Interviewer: What surface does this nanobody cover on its target, an avidin family protein from an unclassified Mesorhizobium?

The target sequence is: MSWLGTWRNQYGSVVEITGEEGGRISGTFRTALEDSAFFGMTVPLFGACHGDVIGFTCAAEGRVGAAAVSYTGILRNGKLEMLWHTVADAALSAEKEGAPARARKLPAWRAFGTSLDSFERVS

The starting nanobody is: QLQLVESGGGLVQAGGSLRLSCTASGSFFWMGWFRQGPGKEREFVAVIKVIVGITYYVDSVKGRFTISRDNAKNTLYLQMNSLKSEDTAVYYCAADTFNSIVENLYWGKGTRVTVSS

The predicted pose of the binder on its target:
Amino acid sequence: MSWLGTWRNQYGSVVEITGEEGGRISGTFRTALEDSAFFGMTVPLFGACHGDVIGFTCAAEGRVGAAAVSYTGILRNGKLEMLWHTVADAALSAEKEGAPARARKLPAWRAFGTSLDSFERVS
Amino acid sequence: QLQLVESGGGLVQAGGSLRLSCTASGSFFWMGWFRQGPGKEREFVAVIKVIVGITYYVDSVKGRFTISRDNAKNTLYLQMNSLKSEDTAVYYCAADTFNSIVENLYWGKGTRVTVSS
Repeated sequence: MSWLGTWRNQYGSVVEITGEEGGRISGTFRTALEDSAFFGMTVPLFGACHGDVIGFTCAAEGRVGAAAVSYTGILRNGKLEMLWHTVADAALSAEKEGAPARARKLPAWRAFGTSLDSFERVS
Repeated sequence: QLQLVESGGGLVQAGGSLRLSCTASGSFFWMGWFRQGPGKEREFVAVIKVIVGITYYVDSVKGRFTISRDNAKNTLYLQMNSLKSEDTAVYYCAADTFNSIVENLYWGKGTRVTVSS
């Protein structure tokens, strides 16, 4: 079982795994989510794999500030089922109603997100 | 569009308990409770991340308040135990529909909780 290749999720986001050696993986991530910190970017990823399980992380300066996304997942019946976590340092928000939106640091309860993705191999 | 309707507020003696409910329409990444006491700014109380159920609390309510959600009814709860006079406030249900680069919070109208000594 090789992880090398192109993987696409239900939104059209793409993971390209281009390196796999000794249980270590590398590649790139490109999100299809237009309101993501990383939209319009190709972000390097790295991580680890063993058998049917895989985990990887990417972090970069995003559109508003620093952000990171990590995935852990398992291959079942040809689908890579993943749980992902994201953290963003800032978001655009107004200090008061009616004020112009600015990049503002996020408190811990708001900075983190978690969701589910399902990827399929494209090639 | 998105609607958040709170209920369950009222008058309660110190040391007592009260359960707040918030019925929602639509899908959210997280739901939570905020409160505004007399002469104070609105403050964070508790949040639940809808998909994974991870919760966050302000320190002053830890061990006394429990946030929970019934996914089938799309209903958020706040169980408030060991209430103190400092907990007197209007409690607001809040939610966010997506993890985005722009903060976009939705708010209910609030439900009043009064804790008498």

Designer: It covers several strands, a short helix and neighbouring loops. The target's helical Trp109 sits among the binder's Trp30, Phe34, Phe44, Val47 and Tyr56, while the binder's third hypervariable loop reaches the target's Asp35, Leu92 and Arg110. Numbering runs sequentially along each chain, without an antibody scheme. Every structure and effect here comes from computer prediction, and nothing is measured in a lab.

Interviewer: The first step changes the binder's asparagine 99 to phenylalanine. What happens?

Designer: It is predicted to strengthen binding. Asparagine only grazes the target, whereas the ring lies against the target's Thr86, Ala88, Ala111 and Phe112, probably filling space between strands and helix. The binder's Phe29 also gains contact with the target's Ser115. This becomes the template, the best design so far, on which further mutations are made.

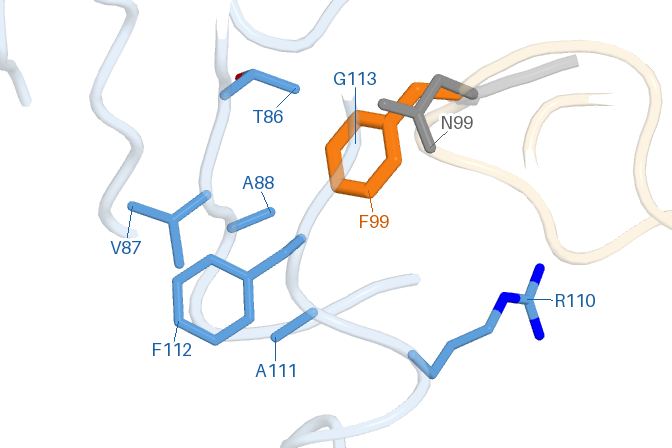
Asparagine 99 to phenylalanine, with the old side chain gray, the new one orange, and target residues including Thr86, Ala88, Ala111 and Phe112 blue. In every panel, a dashed line is a polar contact in that particular model; some don't hold up in repeat predictions, and the text doesn't count them.

Interviewer: What about valine 102 to isoleucine, in the same loop?

Designer: Predicted binding is about the same. Both side chains rest on the target's Leu92, and the extra carbon finds no new partner. The template keeps valine.

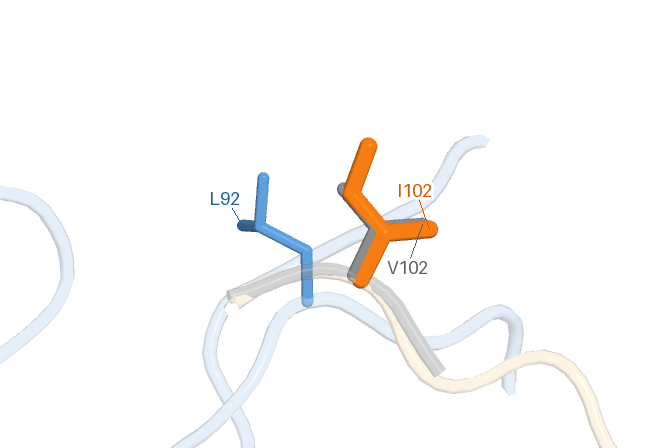
Valine 102 to isoleucine beside the target's Leu92.

Interviewer: And isoleucine 101 to valine?

Designer: The modelled interaction hardly changes, so isoleucine stays. Valine keeps the backbone hydrogen bonds to the target's Asp35 and Leu92 and still touches Ala37 and Val64, trading packing against Asp35 for Ala91. Nearby, the binder's Phe98 and Ser100 gain contacts while Val102 leaves the target's Leu92, which may even out.

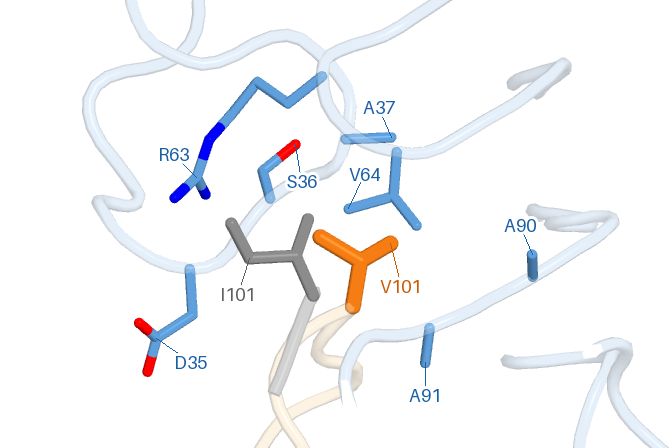
Isoleucine 101 to valine among the target's Asp35, Ala37, Val64 and Ala91.

Interviewer: How does aspartate 96 to glutamate fare?

Designer: It is predicted to stabilize the complex, and it joins the template. The salt bridge to the target's Arg110 persists, and the longer side chain now also lies against that arginine. The added reach may seat the loop better, since the binder's Ser100 gains a backbone hydrogen bond to the same residue.

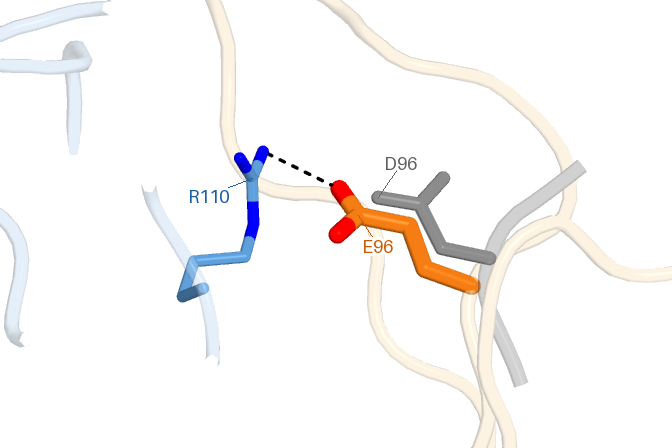
Aspartate 96 to glutamate beside the target's Arg110.

Interviewer: With Glu96 in place, what does isoleucine 101 to valine do?

Designer: Again the prediction is level, and the template stands. The backbone bonds remain and valine adds contact with the target's Ala91, but the binder's Val102 slips off the target's Leu92.

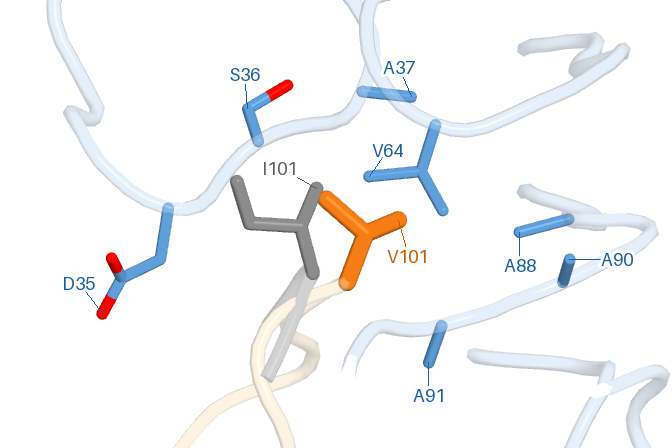
Isoleucine 101 to valine near the target's Ala37, Val64, Ala88 and Ala91.

Interviewer: And isoleucine 101 to leucine?

Designer: That is predicted to weaken binding, so it is dropped. Leucine keeps the backbone bonds but loses the target's Ala37, and the binder's Phe29 and Phe99 shed some packing. Isoleucine and valine both branch right next to the backbone, a shape that seems to fit between these target loops better.

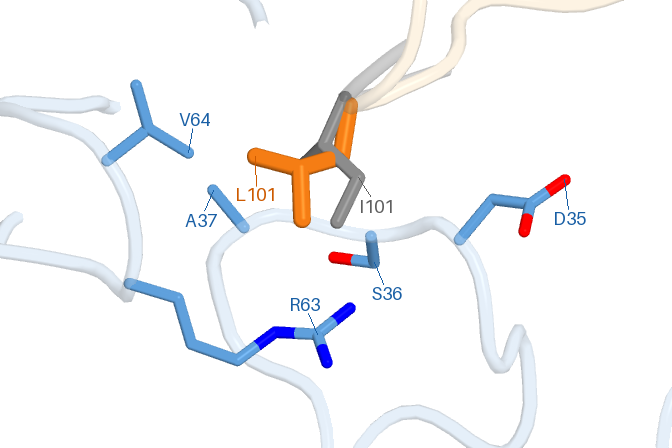
Isoleucine 101 to leucine among the target's Asp35, Ala37, Arg63 and Val64.

Interviewer: In the second hypervariable loop, what comes of isoleucine 51 to phenylalanine?

Designer: There is no clear predicted change. Along the target's strands, the ring keeps Thr114 and reaches Leu83 and Leu116, but both it and the binder's Phe29 lose the target's Ser115. It looks like an even exchange, and isoleucine stays.

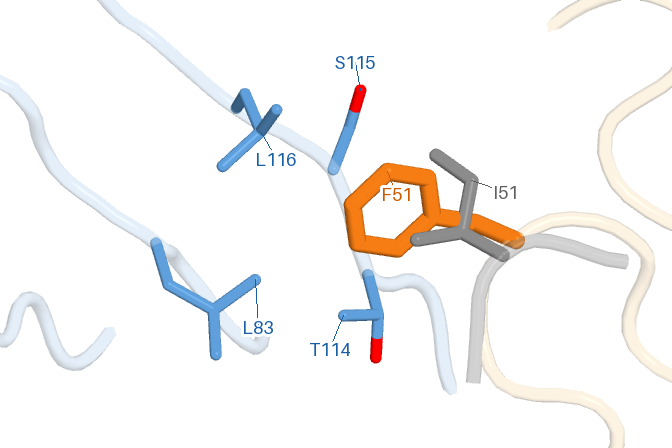
Isoleucine 51 to phenylalanine near the target's Leu83, Thr114, Ser115 and Leu116.

Interviewer: The next step pairs tryptophan 30 to glycine with phenylalanine 99 to tyrosine. What follows?

Designer: A large predicted loss, and neither is kept. Glycine gives up the packing against the target's Trp109. Tyrosine hydrogen-bonds to the target's backbone at Ala111, Phe112 and Gly113 but loses Ala88. Uncovering Trp109 is a plausible cause, though the two mutations cannot be separated.

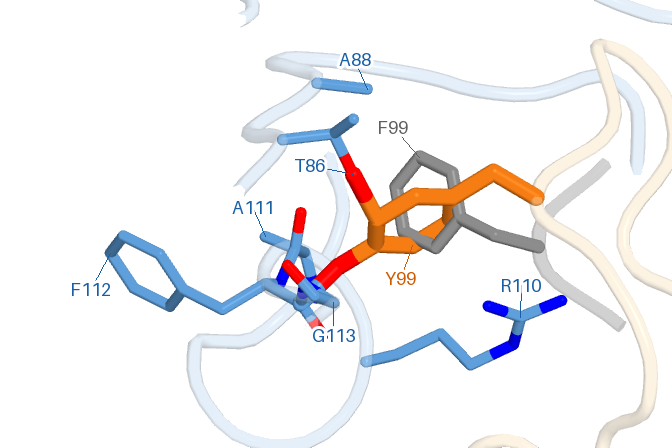
Phenylalanine 99 to tyrosine among the target's Thr86, Ala88, Ala111, Phe112 and Gly113.

Interviewer: What about isoleucine 101 to threonine with glutamate 103 to arginine?

Designer: The modelled interaction gets far weaker, and the template stays. Both positions lose their backbone bonds to the target's Leu92. Threonine merely touches the target's Asp35, and arginine leaves Ser93 for a backbone hydrogen bond with the target's Arg110. The loop appears to come off its strand, and either mutation could be responsible.

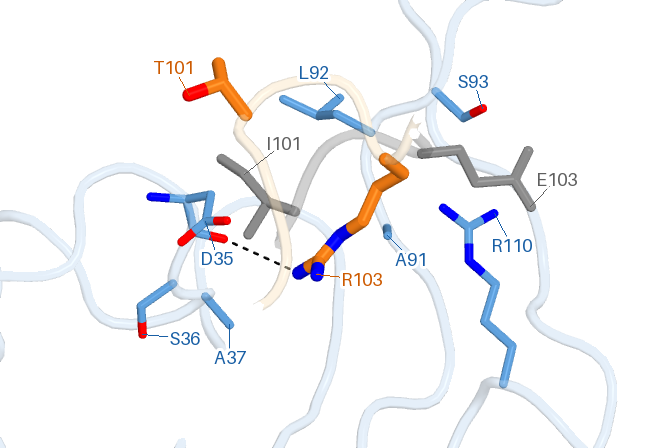
Isoleucine 101 to threonine and glutamate 103 to arginine, with the target's Asp35, Leu92, Ser93 and Arg110.

Interviewer: And phenylalanine 98 to glycine with valine 102 to isoleucine?

Designer: Predicted binding holds steady, and neither is adopted. Glycine loses the ring's contact with the target's Asp35, while position 102 still touches the target's Leu92. This suggests that a nonpolar ring contributes little beside that acidic residue.

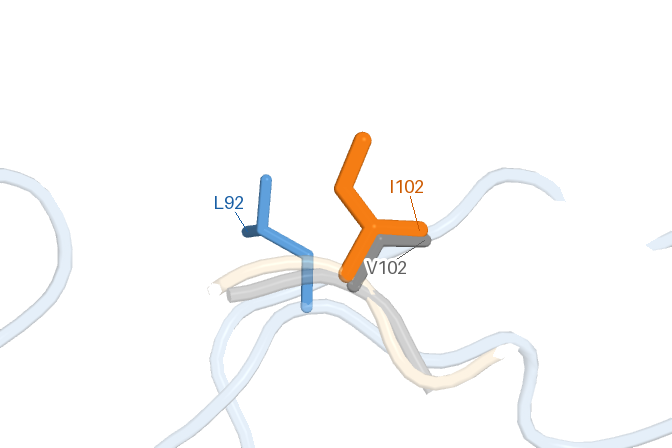
Valine 102 to isoleucine next to the target's Leu92.

Interviewer: What does tyrosine 56 to valine do?

Designer: It is predicted to impair binding severely, so tyrosine stays. Its ring covers Ala108 and Trp109 on the target's helix, and valine may be too short to do so. The mutant cannot be placed reliably on the target, so there are no new contacts to confirm that.

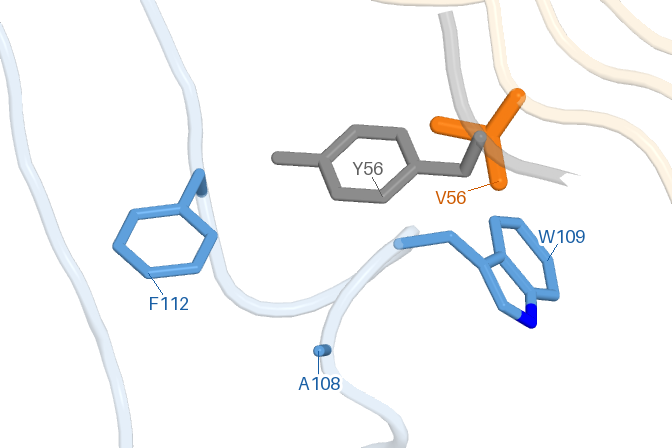
Tyrosine 56 to valine with the target's Ala108, Trp109 and Phe112.

Interviewer: How about phenylalanine 29 to threonine with tyrosine 56 to isoleucine?

Designer: Together they are predicted to destabilize the complex, and both are dropped. Phenylalanine spans the target's Trp84, Gly113, Thr114 and Ser115, whereas threonine just brushes Thr114. Isoleucine holds the target's Trp109 but loses Ala108. Both cover less surface, so either may contribute.

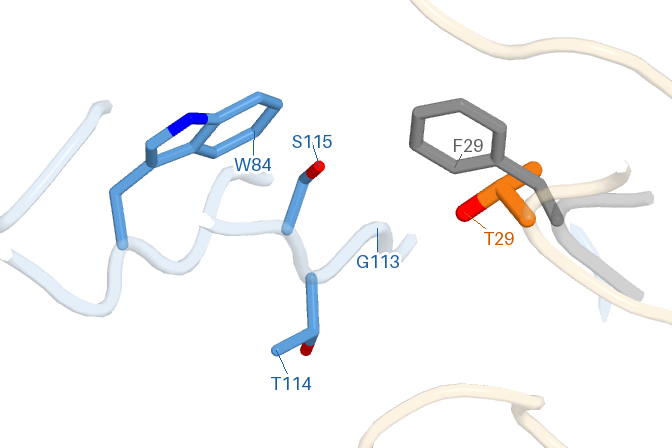
Phenylalanine 29 to threonine by the target's Trp84, Gly113, Thr114 and Ser115.

Interviewer: And isoleucine 101 to arginine with valine 102 to serine?

Designer: The predicted loss is large, leaving the template unchanged. Position 101 loses its backbone bonds to the target's Asp35 and Leu92, and serine leaves Leu92 for a backbone hydrogen bond with the target's Arg110. The binder's Phe98 and Phe99 shift onto the target's Tyr11. Replacing two nonpolar side chains with polar ones seems to displace the loop.

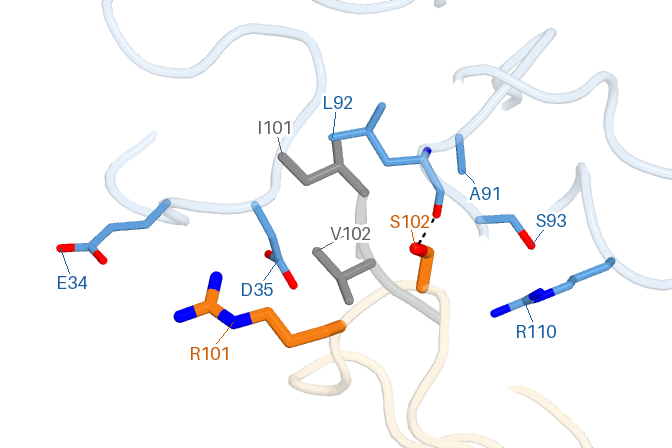
Isoleucine 101 to arginine and valine 102 to serine, with the old binder laid onto the new pose near the target's Glu34, Asp35, Leu92 and Arg110.

Interviewer: What happens with phenylalanine 98 to lysine?

Designer: The modelled interaction gets stronger, and lysine enters the template. Like the ring, it lies against the target's Asp35, but it also forms a salt bridge there. A positive charge probably suits this acidic loop residue better.

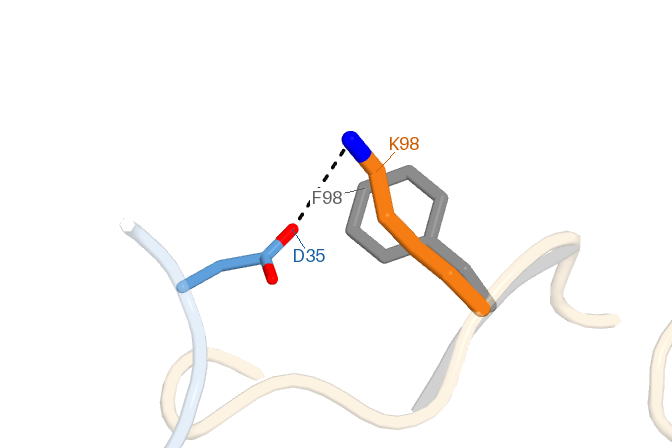
Phenylalanine 98 to lysine beside the target's Asp35.

Interviewer: And isoleucine 51 to leucine with isoleucine 101 to valine?

Designer: The pair is predicted to improve binding, and both carry forward. Leucine touches the target's Thr114 and Ser115, as isoleucine does. Valine keeps the backbone bonds and adds the target's Ala91, while the binder's Glu96 and Val102 lose some packing. These contacts do not explain the gain. Valine alone is neutral on earlier templates, but leucine is never tested alone, so the credit belongs to the pair.

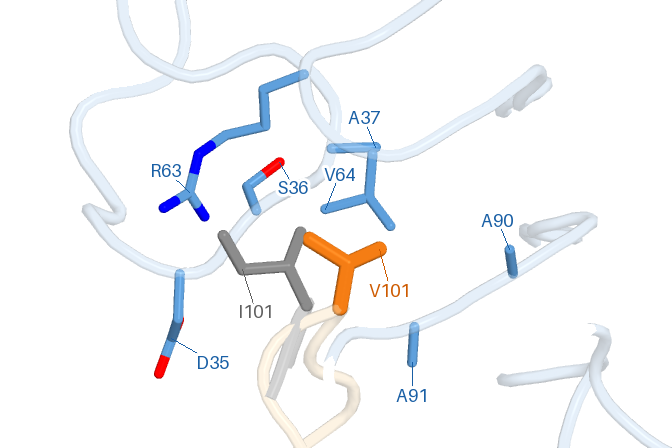
Isoleucine 101 to valine beside the target's Asp35, Ala37, Val64 and Ala91.

Interviewer: What about glutamate 96 to arginine?

Designer: It is predicted to weaken binding greatly, so glutamate stays. No trustworthy arrangement of the complex emerges. The likely reason is that a salt bridge with the target's Arg110 gives way to repulsion between positive charges.

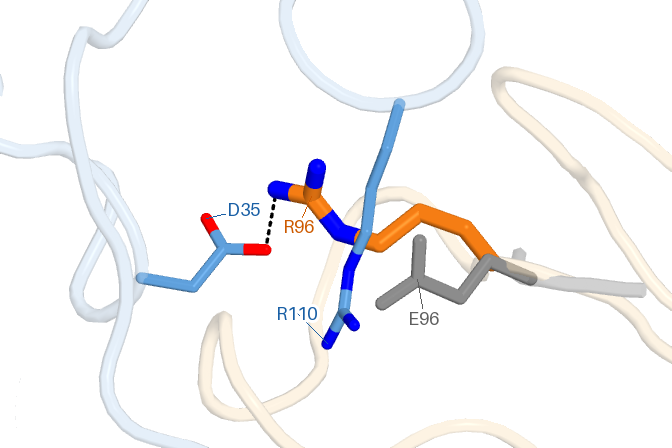
Glutamate 96 to arginine with the target's Asp35 and Arg110.

Interviewer: Which design comes out best overall?

Designer: The one carrying Leu51, Glu96, Lys98, Phe99 and Val101, which is predicted to bind far better than the starting nanobody.

Its sequence is: QLQLVESGGGLVQAGGSLRLSCTASGSFFWMGWFRQGPGKEREFVAVIKVLVGITYYVDSVKGRFTISRDNAKNTLYLQMNSLKSEDTAVYYCAAETKFSVVENLYWGKGTRVTVSS

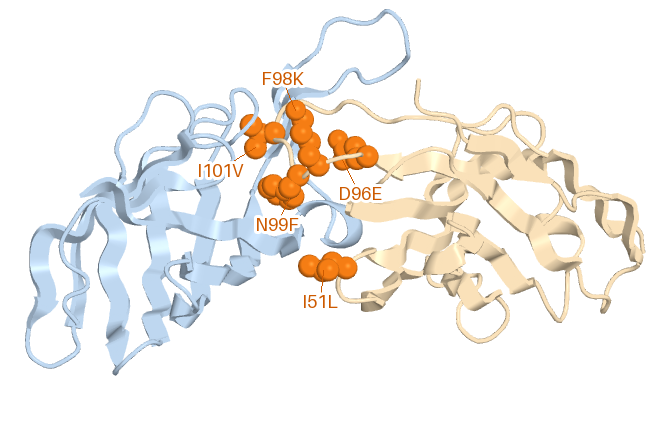
The whole final complex, with the target pale blue, the binder pale orange, and side chains that differ from the start as orange spheres.

Interviewer: So what does this target want from a binder?

Designer: The predictions favor an aromatic enclosure for the target's Trp109, including the binder's Tyr56 and probably Trp30. The binder's Phe34, Phe44, Val47 and Lys49 also contact it, though they are never varied. Along the target's strands, the predictions favor phenylalanine at binder position 99, probably another at 29, and a nonpolar side chain at 51.

They also favor matched charges: glutamate at 96 for the target's Arg110, and lysine at 98 for its Asp35. Binder position 101 suits valine or isoleucine, with the backbones of 101 and 103 bonded to the target's Leu92. They argue against a positive charge at 96, leucine at 101 and shrinking Tyr56. On the evidence of paired mutations only, they also disfavor stripping the rings at 29 and 30 or putting polar side chains at 101 and 102.